Nanobody against a winged helix-turn-helix domain from Streptomyces: the interface, mutation by mutation

The target here is a winged helix-turn-helix protein from an unclassified Streptomyces, possibly one domain of a longer chain. The site poses a mixed chemical problem. Part of it is greasy, with Cys21, Ile23, Pro24, Val27 and Trp30 close together. Around that lie strands carrying charged and polar groups: Arg8, Glu32, Glu72 and Lys79, along with Gln2, Gln4, Gln69 and Thr71. A binder has to cover the greasy part without stranding its own polar groups there, and has to meet the charges with suitable partners.

The effects below are what a structure prediction model expects; neither the structures nor the outcomes were measured, and real binding may differ.

Target sequence: MQAQMAQRMQDKREVWCLYVCIIPGRVAEWPEHYWPASHRGIPTIGQRGRVLKKLGYRRTLGAEPWDWQETEGRGGRVKLFASTEVIADA

The binder is a nanobody, numbered sequentially along the chain rather than by an antibody scheme.

Starting design: QVQLQESGGGLVQPGGSLRLSCIASGRTSNIFFMGWFRQVPGKERTFVSGIIWSSGTTYYVNSVKGRFTISRDRAKNTVYLQMNSLKPEDTAVYYCAALDPIEREYYWGQGTQVTVSS

Predicted structure:
């Protein structure tokens, strides 16, 4: 199971969002957390870990870095996102 | 936008095989997941099989496990569904789907008819 962190548009501002990808399932029902628009910088590894725990998940690759990737957003601009393997904290 | 084009549907006898293909084009870099759903008239689309694009992790609905195999060719942006031991209850329109979780969007193909009958 994978979690991702990416910027999404909220109220005309890009904000960081961390979400757990539940397959098969509806994207609208995926566990997610939005940092406030006032948050400065990229959420830290510790901040992401606390959010995952609050969502009911933990990383299966605890010692490994998050995998950062780039993609193309609207108008050809670069978008970055991070991903990690997770499991339910049951 | 992502465009999906399906192929490989048709009429086959029970116990037969078909291979579906789906090619993704457009802004494919955000695609996290590609897969197949199917729909019979009067019912909602239901999940059949899917694959996580980066890891190759596969998912199957229980009714097709052991009979269907999903695979991908990343160089061609293509997902395949090998359908073996087909049964009349597999008859449906099969839709390719791609998921962009960053934009929270599913993209769909036009559908390809699979008919299993004697």

In the starting model, CDR3 covers much of the greasy area through Leu99, Pro101 and Tyr106, while Arg104 pairs with the target's Glu32. CDR1 adds Phe32 and Phe33 near the target's Ile23, and Arg27 pairs with Glu72. Each round below was compared with the working design at that point.

1. The first mutation was Ser54Thr, in CDR2. Ser54 sat at the edge of the interface, with only marginal contact to the target's Gln2. The change is predicted to be neutral, ranking about level with the starting design, which therefore stayed as the working design. Thr54 made no steady contact with the target. One small hydroxyl side chain had replaced another at a spot that contributed little, which probably explains the flat result.

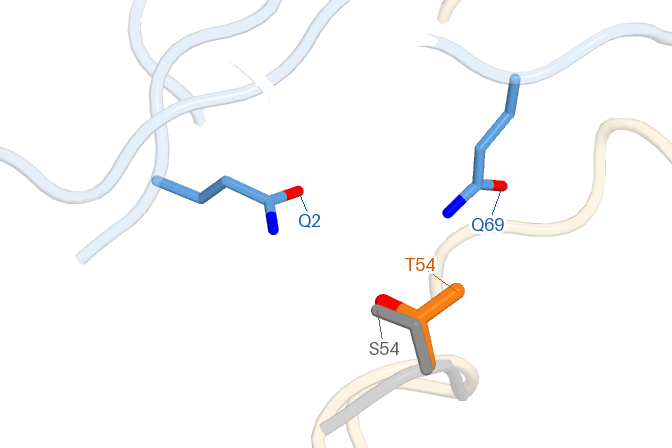
Ser54Thr in close-up, with the old side chain in gray, the new one in orange and the target's Gln2 and Gln69 in blue. Each close-up shows one of several predicted models, with close polar atoms joined by dashes; the description keeps to bonds found in a majority of the models.

2. The next round joined Phe32Tyr in CDR1 to Ile102Leu in CDR3. Phe32 lay against the target's Gln2, Cys21 and Ile23. Ile102 packed against Ala6 and Phe81, and its backbone hydrogen-bonded to Arg8. By the model, the pair is neither more nor less likely to bind than the starting design, so neither mutation was carried forward. Tyr32 kept all three of the old contacts, whereas Leu102 kept only Phe81. Pro101 picked up Gln4 and Cys21, but Leu99 no longer reached Val27. Gains and losses may have roughly cancelled, though the contacts cannot divide the result between the two mutations.

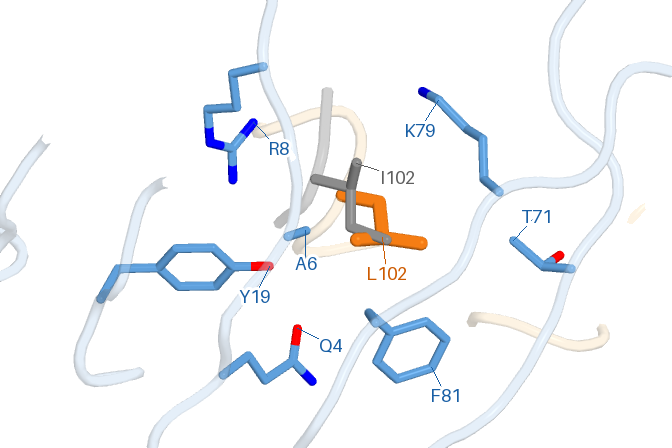
Ile102Leu in close-up, with the target's Gln4, Ala6, Arg8, Tyr19, Thr71, Lys79 and Phe81.

3. Phe32Tyr came back, this time with Ile102Tyr. The residues being replaced were the same Phe32 and Ile102, with the contacts just described. This pair is predicted to bind better than the starting design, and it became the working design. Tyr32 still packed against Gln2 and Ile23. Tyr102 touched Ala6, Thr71, Lys79 and Phe81, and its backbone hydrogen-bonded to both Gln4 and Arg8. Some CDR1 contacts with Thr71 were lost along the way. Since the previous round also carried Tyr32, the difference between the two rounds points to Tyr over Leu at position 102. A likely reason is that a large aromatic side chain can cover more of this mixed surface.

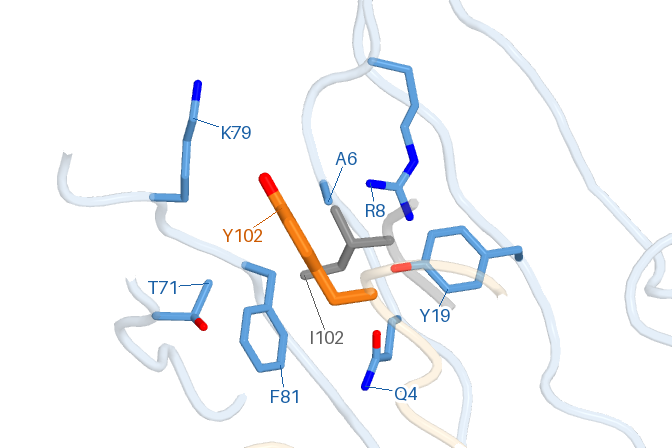
Ile102Tyr in close-up, with the target's Gln4, Ala6, Arg8, Tyr19, Thr71, Lys79 and Phe81.

4. Tyr106Val tested the far end of CDR3. Tyr106 packed against the target's Val27, and its side chain hydrogen-bonded to the backbone of Gly25. The mutation is predicted to be very harmful, and the working design was kept. The model could no longer place the binder reliably, so there are no new contacts to interpret. Valine is smaller and has no hydroxyl, so it could not have supplied that hydrogen bond, and this may be part of the cause.

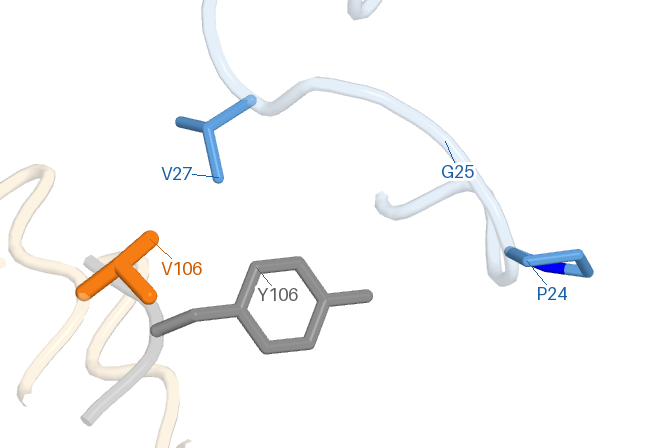
Tyr106Val in close-up, with the target's Pro24, Gly25 and Val27.

5. Phe33Ile followed, in CDR1. Phe33 packed against the target's Ile23, a purely greasy contact. With isoleucine there, the design is much less likely to bind, by the model, and Phe33 stayed. Again the predicted placement was too uncertain to read contacts from. Isoleucine is also greasy, so hydrophobicity alone does not seem to be enough; the flat aromatic ring may matter.

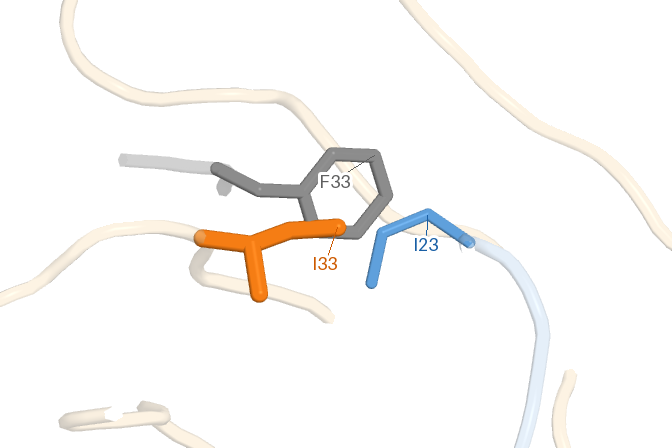
Phe33Ile in close-up, with the target's Ile23.

6. Tyr32Asn returned to a position that had already changed. In the working design, Tyr32 packed against the target's Gln2 and Ile23. The asparagine version is predicted to bind far worse, so Tyr32 was retained. No trustworthy arrangement of the two proteins came out of the prediction. Asparagine is small and polar and has no ring to lay against Ile23, which plausibly accounts for the loss. Phe and Tyr, the other residues tried here, both offer that ring.

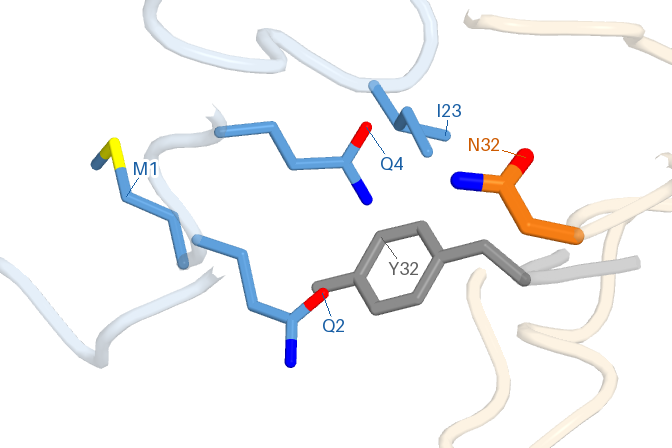
Tyr32Asn in close-up, with the target's Met1, Gln2, Gln4 and Ile23.

7. Arg27Tyr altered the start of CDR1. Arg27 formed a salt bridge with the target's Glu72 and also hydrogen-bonded to that residue's backbone. The mutation is predicted to be harmful, though less drastically than the previous few, and the working design did not change. Tyr27 had no steady contact with the target. Asn30 took up a hydrogen bond to the backbone of Glu72, and Tyr32 reached Cys21, but these gains did not make up the difference. Tyrosine carries no positive charge to pair with Glu72, which is the simplest explanation.

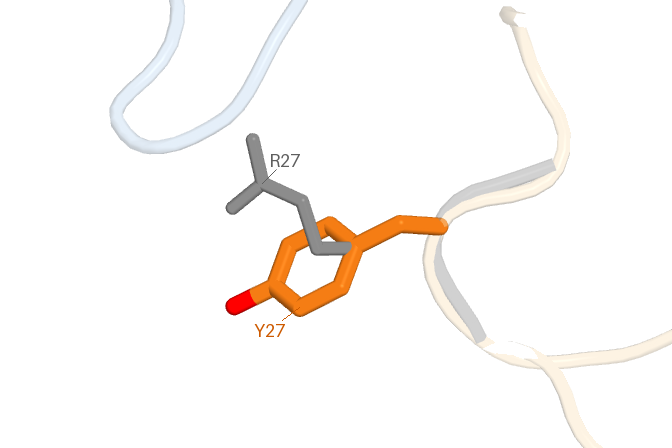
Arg27Tyr in close-up, with the old binder laid onto the new pose; no target residue is close enough to be drawn.

8. Leu99Thr was made at the start of CDR3. Leu99 packed against the target's Ile23 and Trp30, in the greasy part of the site. The threonine version is much less likely to bind, by the model, and Leu99 was kept. The binder's position could not be predicted with confidence. Threonine is smaller and puts a hydroxyl where the neighbours are greasy, a poor match that may underlie the drop.

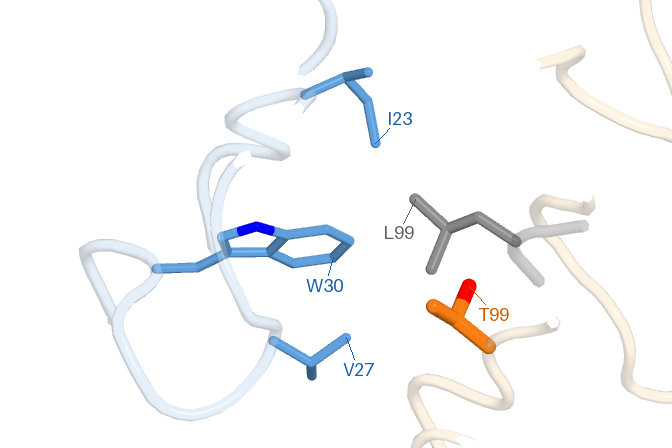
Leu99Thr in close-up, with the target's Ile23, Val27 and Trp30.

9. Tyr106Leu revisited the position tried earlier as valine. The working design still had Tyr106 against the target's Val27, with its hydrogen bond to the backbone of Gly25. Leucine is predicted to be as unwelcome as valine was: binding is expected to be far worse, and Tyr106 remained. Here too, the model settled on no dependable pose. Leucine is larger than valine but equally unable to hydrogen-bond through its side chain, so the two rounds together suggest that bulk alone cannot replace tyrosine.

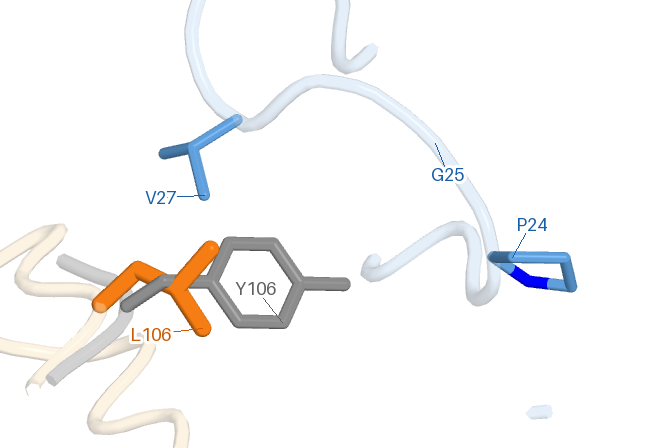
Tyr106Leu in close-up, with the target's Pro24, Gly25 and Val27.

10. Asp100Ile changed a CDR3 residue with no steady contact to the target. The mutation is predicted to be helpful, and Ile100 entered the working design. Ile100 made no steady contact either. Elsewhere, Tyr32 gained a hydrogen bond to the backbone of the target's Gln2, while Tyr102 lost its packing against Lys79. Those shifts are modest, and the contacts do not really explain the improvement.

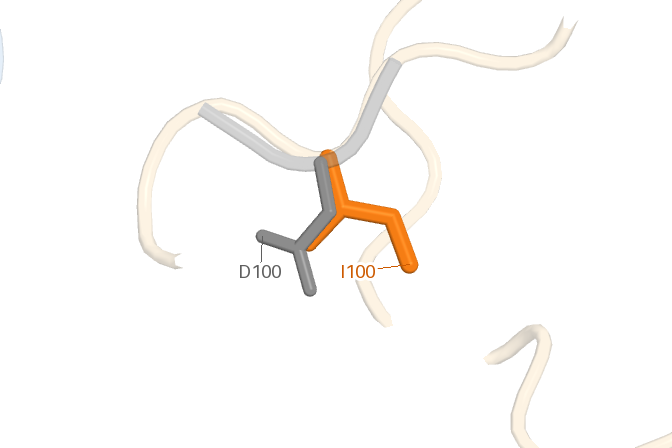
Asp100Ile in close-up; no target residue is close enough to be drawn.

11. Asn30His came next, in CDR1. Asn30 hydrogen-bonded to the target's Thr71 and packed against Phe81. With histidine the design is predicted to bind better, and His30 was carried forward. His30 kept Phe81, added packing against Gln69, and exchanged the Thr71 hydrogen bond for one to the backbone of Glu70. Histidine combines an aromatic ring with the ability to hydrogen-bond, which probably suits a spot that has both a greasy and a polar side.

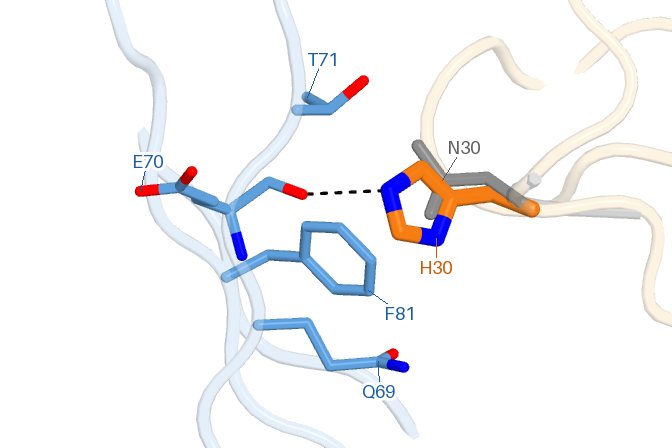
Asn30His in close-up, with the target's Gln69, Glu70, Thr71 and Phe81.

12. Arg104Ile removed a charge from CDR3. Arg104 formed a salt bridge with the target's Glu32 and packed against Arg8, Tyr19 and Val27, although its own positive charge lay close to that of Arg8. The mutation is predicted to be severely harmful, and Arg104 stayed. Ile104 still touched Arg8 and Val27, but the salt bridge was gone, and Leu99 lost Ile23. Losing Glu32's partner looks like the main cost, one that relief from the like charge of Arg8 did not repay.

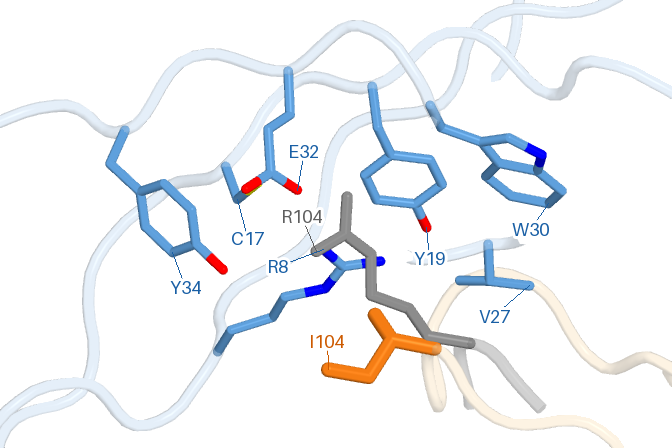
Arg104Ile in close-up, with the target's Arg8, Cys17, Tyr19, Val27, Trp30, Glu32 and Tyr34.

13. Pro101Leu was placed in the middle of CDR3. Pro101 packed against the target's Gln4, Cys21 and Trp30. The leucine version is predicted to bind far worse, and the working design kept its proline. Leu101 was left with only slight contact to Gln2 and Gln4, and Tyr32 lost its hydrogen bond to the backbone of Gln2. Leucine is greasy enough for this surface, so the reason may lie in the backbone: proline is rigid, and replacing it could let the loop shift.

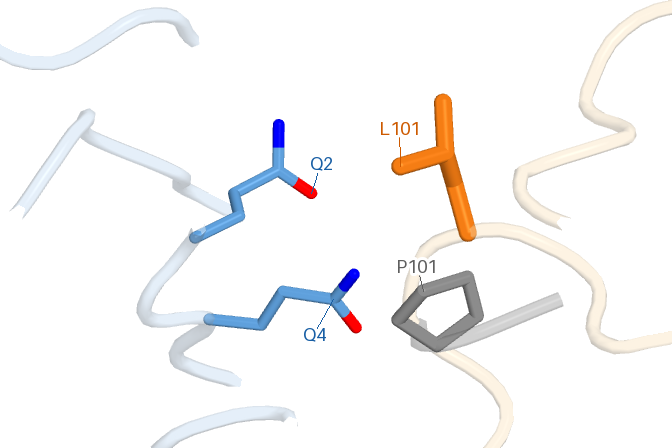
Pro101Leu in close-up, with the old binder laid onto the new pose and the target's Gln2 and Gln4.

14. Phe33Leu and Leu99Arg were made together. Phe33 packed against the target's Ile23, and Leu99 against Ile23 and Trp30. The double mutant is much less likely to bind, by the model, and neither change was kept. No reliable pose emerged. Arginine would put a charge among greasy neighbours, and leucine lacks the ring of Phe33, so either could have done harm; this round cannot separate them.

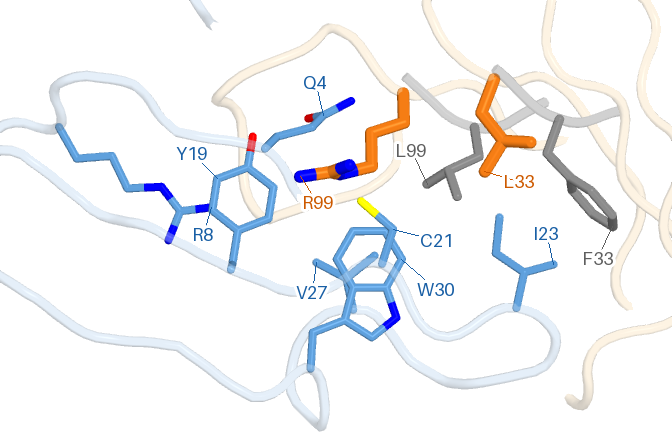
Leu99Arg and Phe33Leu in close-up, with the target's Gln4, Arg8, Tyr19, Cys21, Ile23, Val27 and Trp30.

15. Glu103Asp shortened an acidic CDR3 side chain. Glu103 had paired with the target's Lys79 in the starting design, but had no steady contact in the working design by this point. The mutation is predicted to be helpful, and Asp103 was adopted. Asp103 made no steady contact either. The negative charge is preserved, but nothing in the contacts shows why the shorter side chain should rank higher.

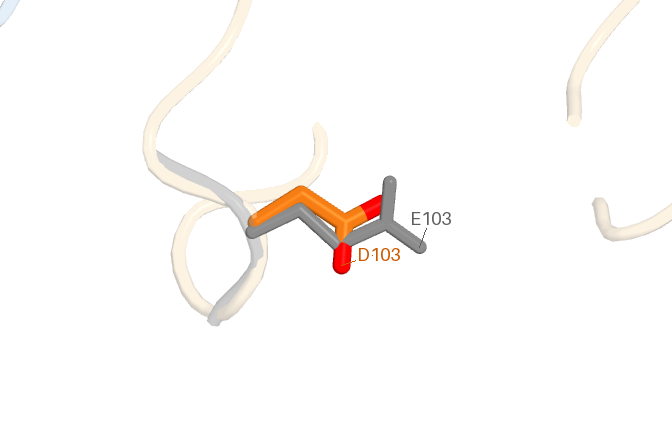
Glu103Asp in close-up; no target residue is close enough to be drawn.

16. Trp53Phe and Thr57Ser were paired in CDR2. Neither Trp53 nor Thr57 had a steady contact with the target. Together they are predicted to be harmless but no improvement, so the working design stood. Phe53 and Ser57 also stayed clear of steady contact, and both replacements are conservative, which fits the lack of effect.

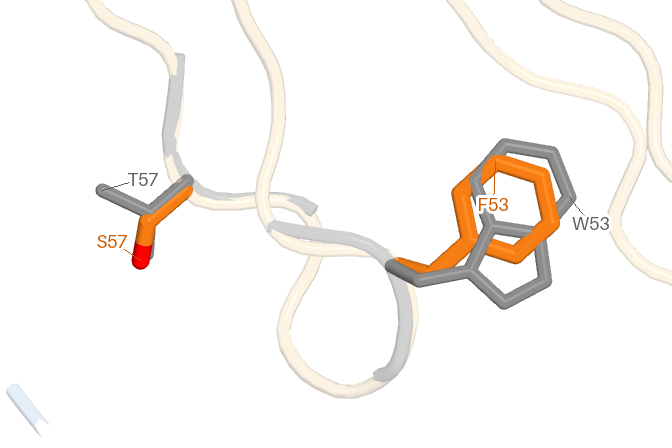
Trp53Phe and Thr57Ser in close-up; no target residue is close enough to be drawn.

The best design overall is therefore the one reached with Glu103Asp. It carries Asn30His, Phe32Tyr, Asp100Ile, Ile102Tyr and Glu103Asp, and is predicted to bind far better than the starting design.

Final design: QVQLQESGGGLVQPGGSLRLSCIASGRTSHIYFMGWFRQVPGKERTFVSGIIWSSGTTYYVNSVKGRFTISRDRAKNTVYLQMNSLKPEDTAVYYCAALIPYDREYYWGQGTQVTVSS

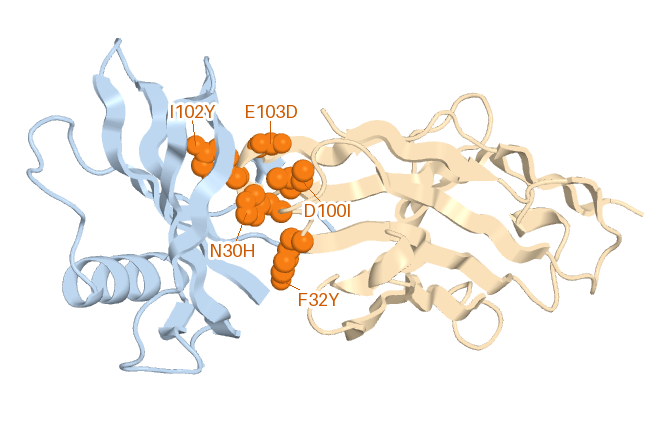
The whole final complex, with the target in pale blue, the binder in pale orange and the side chains that differ from the start as orange spheres.

What do the predictions favor against this target? Above all, a greasy and aromatic core facing Ile23, Val27 and Trp30. Position 33 appears to need Phe, since Ile failed alone and Leu failed in a pair. Position 32 wants an aromatic ring, and Asn is best avoided. Position 99 favors Leu over Thr; Arg also looks unwise there, though it was tried only alongside Phe33Leu. Pro101 should stay, as Leu was not an adequate substitute. Position 106 calls for Tyr, which combines packing on Val27 with a hydrogen bond to the backbone of Gly25; neither Val nor Leu sufficed.

Around that core, polar groups need partners. Arg104 should be kept to pair with Glu32. Arg27 was better than Tyr when tested, although its link to Glu72 is no longer among the contacts of the final model, so its role there is less certain. Towards Gln69, Thr71 and Phe81, side chains that are both aromatic and polar did well: His at 30 and Tyr at 102, the latter seen only together with Tyr32.

Ile100 and Asp103 are also favored, but without contacts to explain them they are better treated as observations than as rules. The CDR2 changes at 54, 53 and 57 made little difference, so the predictions give no reason to prefer those substitutions.